The target is ribonuclease VapC from Alphaproteobacteria.

Target sequence: MFSLDATTVVDFLRRPSPELVQRMAAAQRAGDLVICAVVLFELSYGAARKAHPTHLDRLNDFLDGGVTVLELDTADAWAAGQIRAELERNGQGIGPFDTLIAGQAKRRGLTLVTSNIREFARVPGLALEDWRA

Starting minibinder sequence: SEEEEILEAAIEIVQAEEDEVIRELEALQASSSSSSSKEEKKKKIEKLLEILQNLIIKAFKLKKKLKKEEEENQ

Predicted starting complex, target first:
């Protein structure tokens, strides 16, 4: 199961690389694509700010087309809070939305797909991939 | 149900089209080219990527319809 962050979804919808489209097709066929509800928030905010009709249509098609949106449950929120505190103690804090995304992915055993490898790599035991290559 | 079978077949057709585009993309990426034909190769790759992107989105839409149909028949 792959949890896509906002950077991966935006890259796919704008100018996907050959690697990105092939990985997306394979994961979609397997039914292995999810997004955290916080990622949906980020995508919704980004689309609302830009107000580009063709980008909105493609985002809506992508979201309506069967990517499973995972709600943030109590255990996800607890795990994210623990990760945030641990990272801050070590001087390696990441953004609060990123801690929610990472917390859900780690707790649920999901591989997080992101172009922000350097930031998310700070989270111990989080499986990461970057499909831009 | 008959509706579910139709949707399953449509998904298979779209995925077969994805596979054909992927094979064409892979063959194009493996080919040797001069610098002038390199621009033509790049344009072809970009066109194939756009086609594949649209097929992936179409498969998403069909899978969503199938899931809805399966839930209504439960």
């Amino acid at each position: 199961m792959f949890s896509l962050d906002a950077t991966t979804v935006v890259d796919f919808l704008r100018r996907p690389s050959p690697e990105l489209v092939q990985r997306m097709a394979a994961a979609q066929r397997a039914g292995d694509l999810v997004i955290c509800a916080v990622v949906l928030f980020e995508l919704s905010y980004g689309a609302a700010r830009k107000a580009h009709p063709t980008h909105l249509d493609r985002l809506n098609d992508f979201l309506d087309g069967g990517v499973t949106v995972l709600e943030l449950d109590t255990a996800d929120a607890w795990a994210a809070g623990q990760i945030r505190a641990e990272l801050e103690r070590n001087g390696q804090g990441i953004g609060p939305f990123d801690t929610l995304i990472a917390g859900q992915a780690k707790r649920r055993g999901l591989t997080l797909v992101t172009s922000n490898i350097r930031e998310f790599a700070r989270v111990p035991g989080l499986a990461l991939e970057d499909w831009r290559a | 149900s008959e509706e579910e079978e139709i949707l399953e077949a449509a998904i298979e057709i779209v995925q077969a089209e994805e596979d054909e585009v992927i094979r064409e993309l892979e063959a194009l990426q493996a080919s040797s080219s001069s610098s002038s034909s390199k621009e033509e190769k790049k344009k072809k790759i970009e066109k194939l990527l756009e086609i594949l992107q649209n097929l992936i989105i179409k498969a998403f839409k069909l899978k969503k319809k199938l899931k809805k149909e399966e839930e209504e028949n439960q």

All structures and effects on binding reported here come from computation, and none from experiment.

## Mutant 1: L25I

L25I lowers the predicted affinity. In the parent sequence, L25 of the binder's first helix rests against target P18. Isoleucine branches closer to the backbone and may fit less well, but the mutant cannot be placed reliably on the target, so the cause is uncertain.

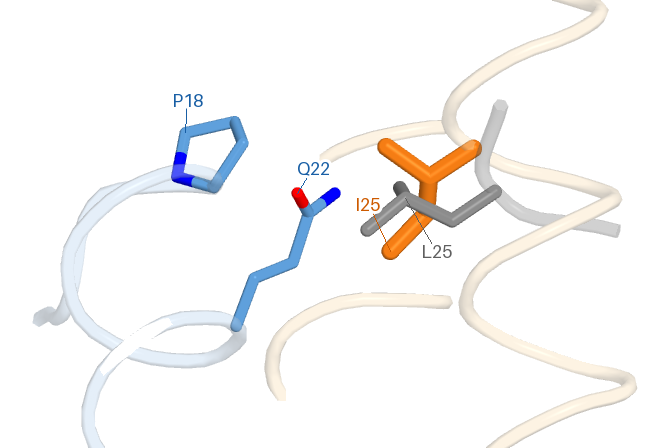
L25I near target P18 and Q22, with the old side chain in gray, the new one in orange and target residues in blue. Here and below, any dashes link polar atoms that lie close in one sampled model; the discussion ignores those that don't recur across predictions.

## Mutant 2: Q15D+K61L+K64R

Q15D+K61L+K64R is disfavored by the calculation. Binder Q15 lies against target R29, while K61 and K64, in the second helix, form salt bridges with target D61 and D64, respectively. Leucine cannot maintain such a bridge, but with no dependable model of the complex, no single substitution can be blamed.

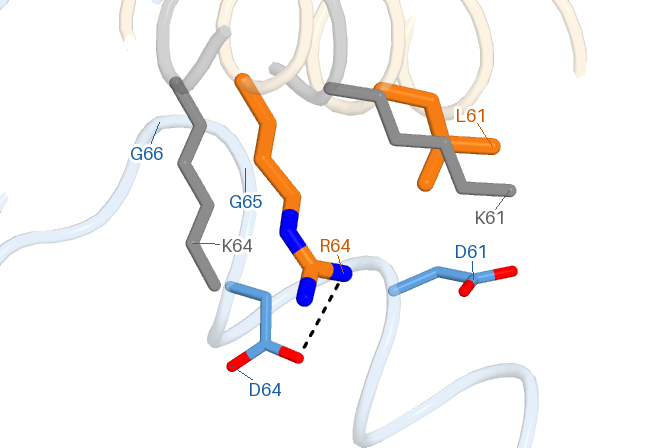
K64R and K61L beside target D61, D64, G65 and G66.

## Mutant 3: I57H+K61H+K63N

With I57H+K61H+K63N, predicted affinity increases greatly. Binder H57 keeps isoleucine's contact with target F12 and exchanges target D61 for R58. H61 hydrogen-bonds to target D61 in place of the salt bridge, and N63 bonds to the backbone of target G65, whereas lysine reached that of Q28 and R29.

Binder F60 also gains target F12 and D61, and K64 adds a salt bridge to D61, while the first helix loses some contacts. The second helix may be better seated, although the individual contributions are unresolved. This mutant becomes the parent sequence.

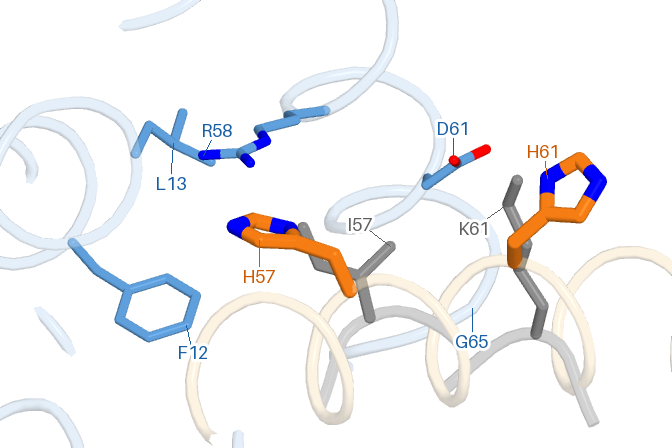
I57H and K61H with target F12, R58, D61 and G65.

## Mutant 4: L49V

L49V makes the modelled interaction much stronger. In the current parent, this second-helix leucine packs only against target P18, whereas valine meets P16, P18 and V21. Binder L25 also comes to rest on target Q22. The shorter side chain probably lets the helix settle against this nonpolar patch. L49V is carried forward.

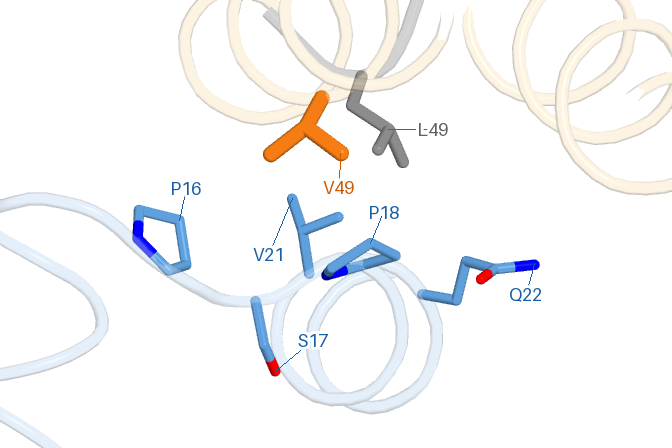
L49V facing target P16, P18 and V21.

## Mutant 5: S32P

S32P leaves predicted affinity essentially unchanged. The position lies in a binder loop, and neither serine nor proline makes lasting contact with the target. The parent sequence is retained.

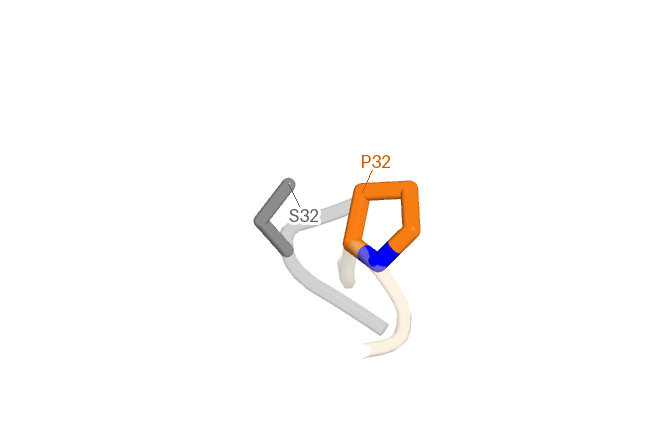
S32P, with no target residue near enough to be drawn.

## Mutant 6: Q53R

Q53R is predicted to bind worse. Binder Q53 hydrogen-bonds to the backbone of target F12 and L13 and packs against F12 and P16. Arginine preserves these interactions and also bonds to the target R14 backbone, but it brings a positive charge close to target R58. Repulsion plausibly outweighs the added bond.

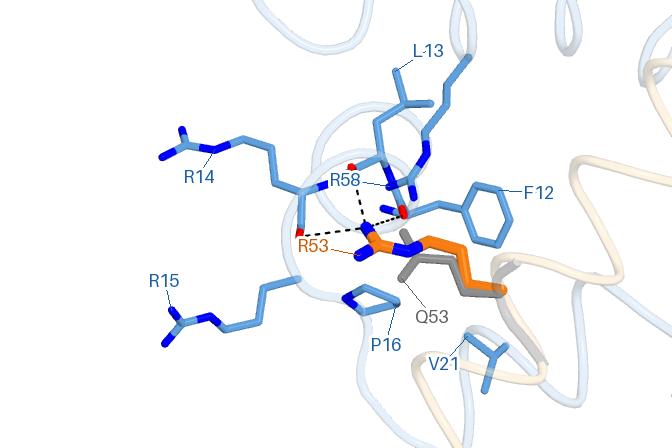
Q53R among target F12, L13, R14, P16 and R58.

## Mutant 7: Q15L+E18D+E26D

For Q15L+E18D+E26D, predicted affinity decreases sharply. Binder Q15 packs against target R29, while E18 and E26 only graze target A25 and Q22, respectively. Aspartate is a poorer helix former than glutamate and might unsettle the first helix. No reliable binding arrangement emerges, however, and the original contacts do not explain so large a loss.

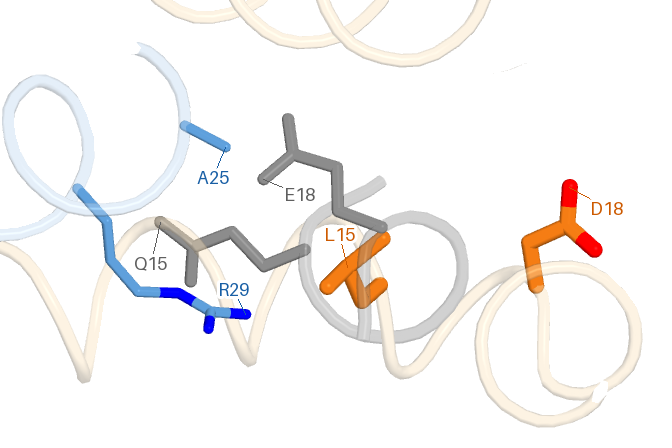
Q15L and E18D overlaid on the parent's pose, near target A25 and R29.

## Mutant 8: F60Q

The modelled interaction weakens with F60Q. Binder F60 sits among target F12, Q28, D61, F62, G65 and G66. Glutamine keeps most of these neighbors and hydrogen-bonds to target Q28 and the F62 backbone, but loses F12. Salt bridges also appear from binder E18 and E46 to target R29 and R15. These polar gains apparently cannot replace an aromatic ring in a site lined by phenylalanines.

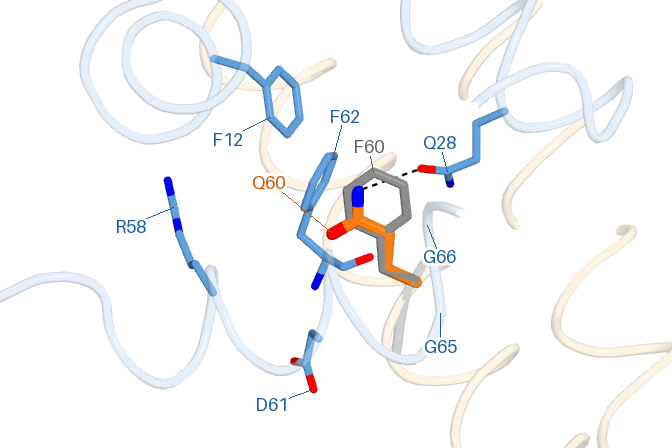
F60Q surrounded by target F12, Q28, D61, F62, G65 and G66.

## Mutant 9: L52Y+Q53L+K64R

L52Y+Q53L+K64R is strongly disfavored by the calculation. Binder position 52 shifts from target V21 and Q22 to F12, V21 and A25, while binder I56 loses target V21, M24 and A25, suggesting that tyrosine crowds it out. L53 retains glutamine's packing but cannot form its hydrogen bonds to the target backbone. R64 keeps lysine's salt bridges, making the other two substitutions the likelier causes.

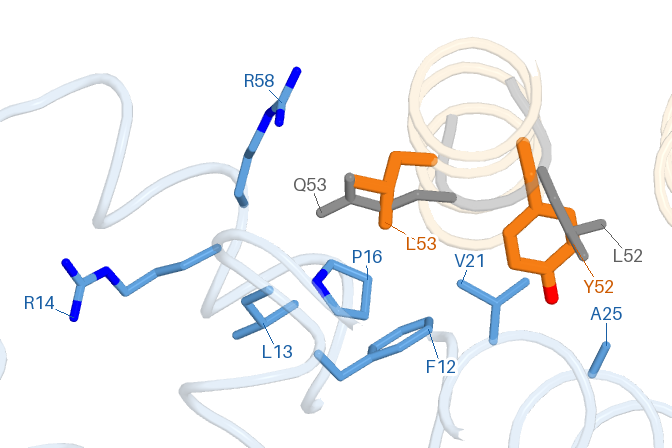
Q53L and L52Y near target F12, L13, P16, V21 and A25.

## Mutant 10: I22L+V49I+A59Q

Predicted affinity falls with I22L+V49I+A59Q. Binder L22 packs against target Q22, and Q59 hydrogen-bonds to target Q28, where the previous residues made only marginal contact. However, I49 loses valine's contact with target P16, and binder L52 and I56 lose target Q22 and V21, respectively. Extra bulk at position 49 may loosen the packing, although it is not tested alone here.

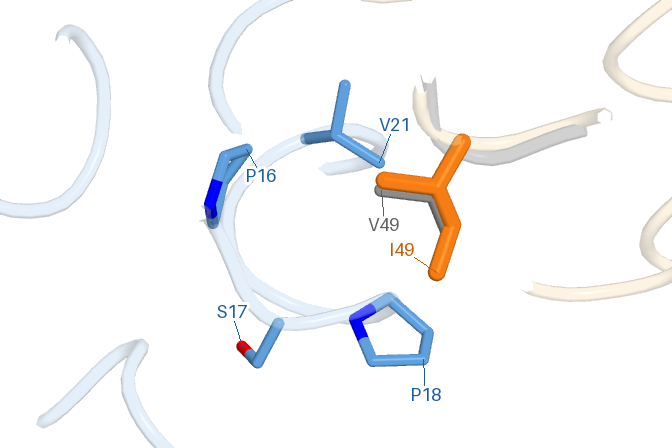
V49I against target P16, P18 and V21.

## Mutant 11: L52N+N54H+A59G

L52N+N54H+A59G is predicted to bind much worse. Binder N52 stays on target V21 but loses Q22, and H54 gives up asparagine's hydrogen bond to target R58. G59, like alanine, scarcely reaches target Q28. Reduced hydrophobic packing, the lost bond and a helix-weakening glycine could each contribute.

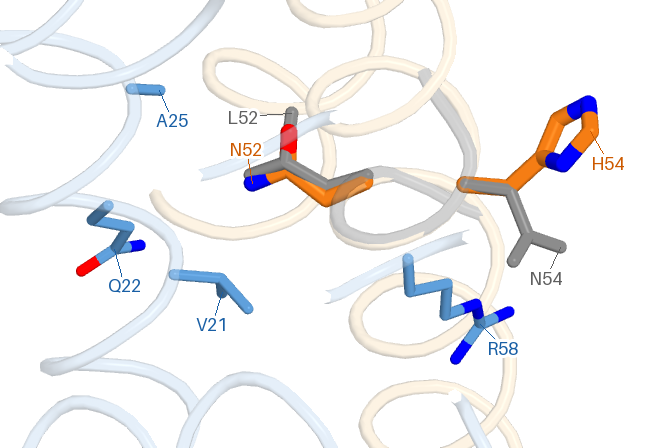
L52N and N54H with target V21, Q22, A25 and R58.

## Mutant 12: L25M+E26P+V49L

L25M+E26P+V49L greatly weakens the modelled interaction. Binder M25 only brushes target Q22, against which leucine packed, and P26 makes no stable contact and may distort the first helix. L49 again meets only target P18, while binder L52 and I56 lose target Q22 and M24, respectively. Reversing L49V probably accounts for part of the loss, given that substitution's effect on its own.

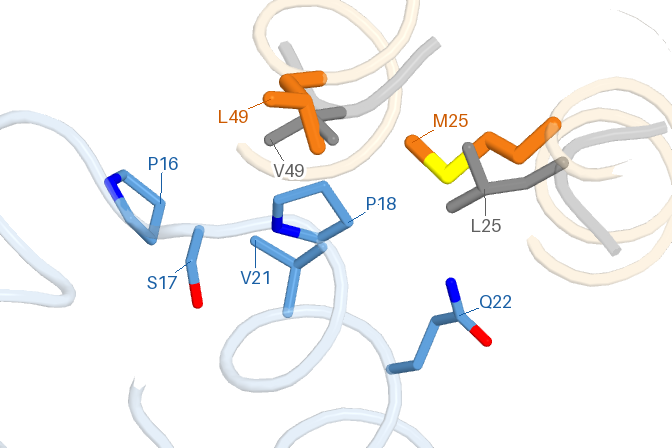
V49L and L25M beside target P16, P18, V21 and Q22.

## Mutant 13: E18F

E18F causes a large drop in predicted affinity. Binder E18 makes only glancing contact with target A25, yet its replacement leaves no trustworthy model of the complex. The ring may be too bulky for this position, but the contacts do not establish a cause.

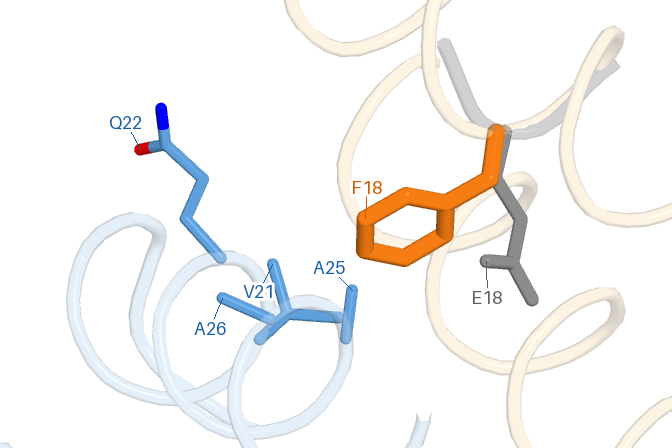
E18F superimposed on the parent's pose, near target V21, Q22, A25 and A26.

## Mutant 14: Q15D+V49Y+L52Y

The calculation strongly disfavors Q15D+V49Y+L52Y. In the parent, binder Q15 contacts target R29, and V49 and L52 together cover target P16, P18, V21 and Q22. Two tyrosines may overfill this patch, though the mutant's position on the target is too uncertain to confirm this.

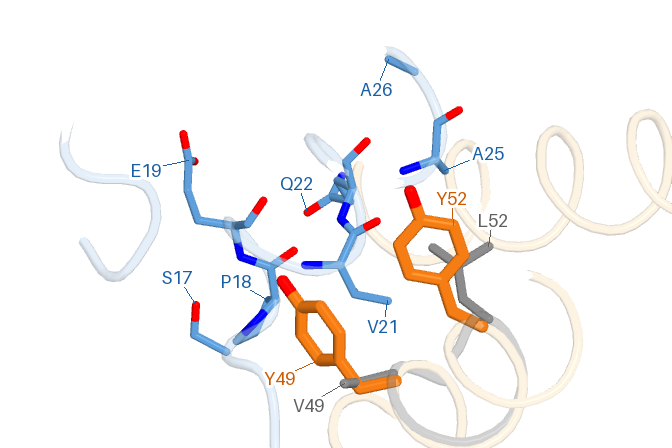
L52Y and V49Y laid onto the parent's pose, near target P18, V21, Q22 and A25.

## Mutant 15: I45T

With I45T, the modelled interaction remains about as strong. Both side chains pack against target P18 from the binder's second helix, suggesting that the smaller, more polar threonine suffices here. The substitution is not carried forward.

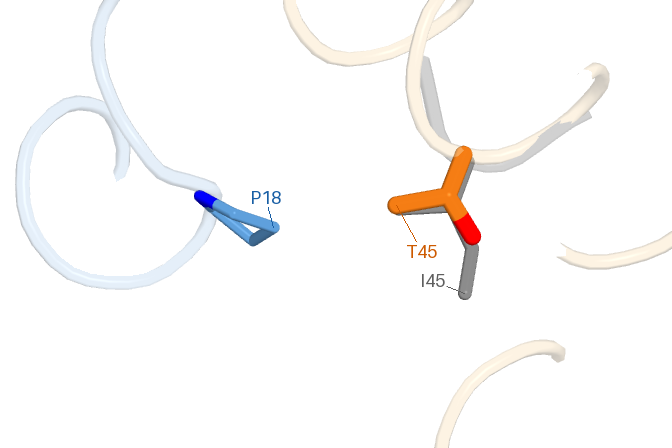
I45T next to target P18.

## Mutant 16: Q15F+E18Q+A59V

Q15F+E18Q+A59V is predicted to bind better. Binder F15 packs against target Q28 as well as R29, and its backbone hydrogen-bonds to R29. Q18 hydrogen-bonds to target Q28, and V59 packs against that residue, which alanine hardly reached. Binder L52 also gains target A25, and the I56 backbone bonds to target Q28.

Enclosing target Q28 from both helices is a plausible source of the gain, although no substitution is isolated. This mutant becomes the parent sequence.

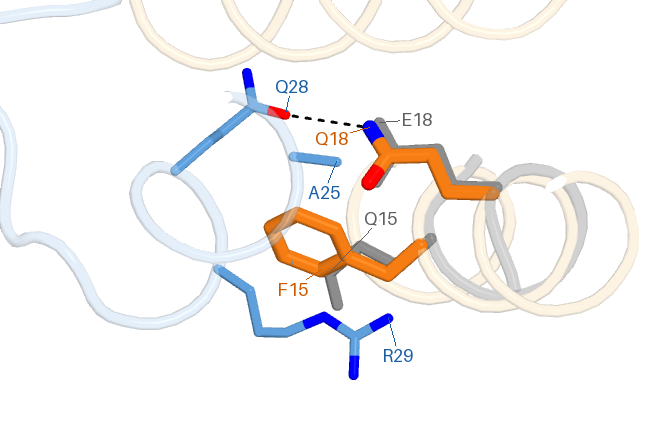
Q15F and E18Q with target A25, Q28 and R29.

## Mutant 17: Q18F+Q29L+I56R

Q18F+Q29L+I56R sharply reduces predicted affinity, and no credible complex is obtained. Phenylalanine cannot make binder Q18's hydrogen bond to target Q28, and was already disfavored at this position. Binder Q29 only skims target P18 and Q22. I56 packs against target F12, V21, M24 and A25, a nonpolar surface likely ill-suited to arginine. The effects cannot be separated.

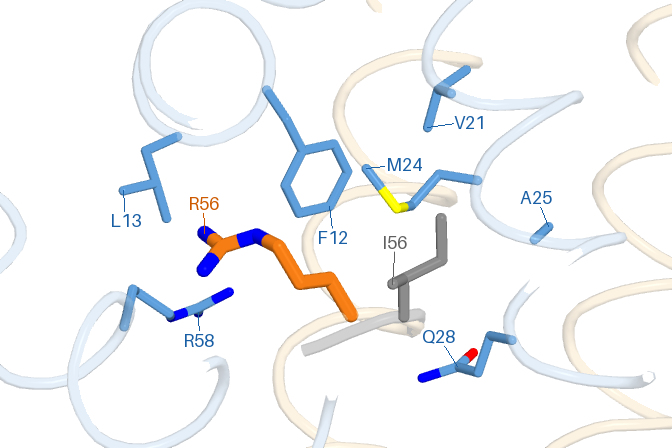
I56R overlaid on the parent's pose, among target F12, V21, M24, A25 and Q28.

## Mutant 18: F15L+H57I+H61R

F15L+H57I+H61R has little effect on predicted affinity. Binder L15 keeps the backbone hydrogen bond to target R29 but loses the ring's packing. I57 contacts target F12 and R58 as histidine does, and R61 replaces the hydrogen bond to target D61 with a salt bridge. Binder F60 loses target Q28, while Q53 regains a bond to the target L13 backbone. Gains and losses may cancel, and the parent sequence stands.

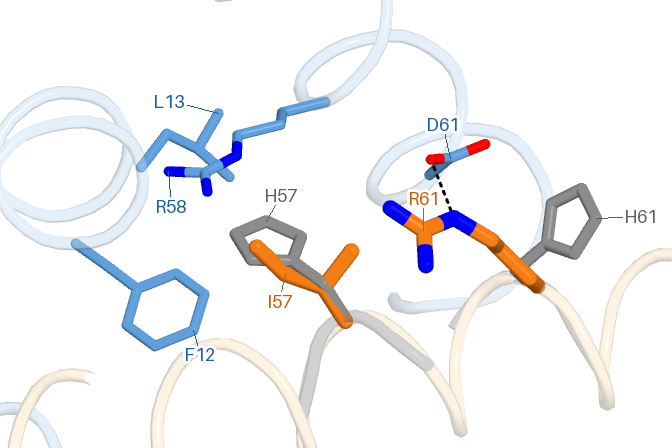
H57I and H61R beside target F12, R58 and D61.

## Final design

The best design is mutant 16, which carries Q15F+E18Q+L49V+I57H+A59V+K61H+K63N. Its interface is modelled with confidence, and it is predicted to bind far better than the starting design.

Final sequence: SEEEEILEAAIEIVFAEQDEVIRELEALQASSSSSSSKEEKKKKIEKLVEILQNLIHKVFHLNKKLKKEEEENQ

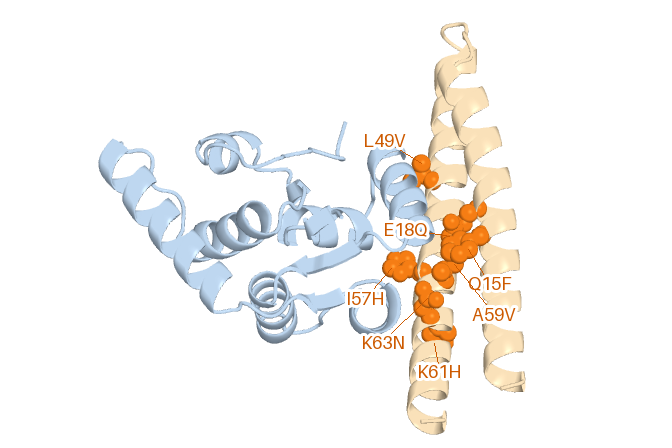
The final complex, with the target in pale blue, the binder in pale orange and side chains that differ from the start as orange spheres.

## What the predictions favor

The binder's second helix carries most of the interface. The predictions favor a compact valine at position 49 against target P16, P18 and V21, and an aromatic ring at 60 between target F12 and F62. Neutral glutamine is preferred at 53, where it bonds to the target backbone. Aliphatic L52 and I56 appear suited to the surface around target V21 and A25, though they are varied only in combinations.

Around target Q28 and R29, the calculation favors binder F15, Q18 and V59 as a group. It likewise favors H57, H61 and N63 together, with K64 retained opposite target D61 and D64. Alternatives at 15, 57 and 61 are tolerated jointly, as are single changes at 32 and 45.

The predictions argue against larger side chains at binder position 49, arginine at 53 near target R58, phenylalanine at 18 and isoleucine at 25. Less directly, they discourage tyrosine or asparagine at 52 and a charge at 56. Added hydrogen bonds or salt bridges do not reliably raise predicted affinity when they come with lost nonpolar packing or a nearby like charge.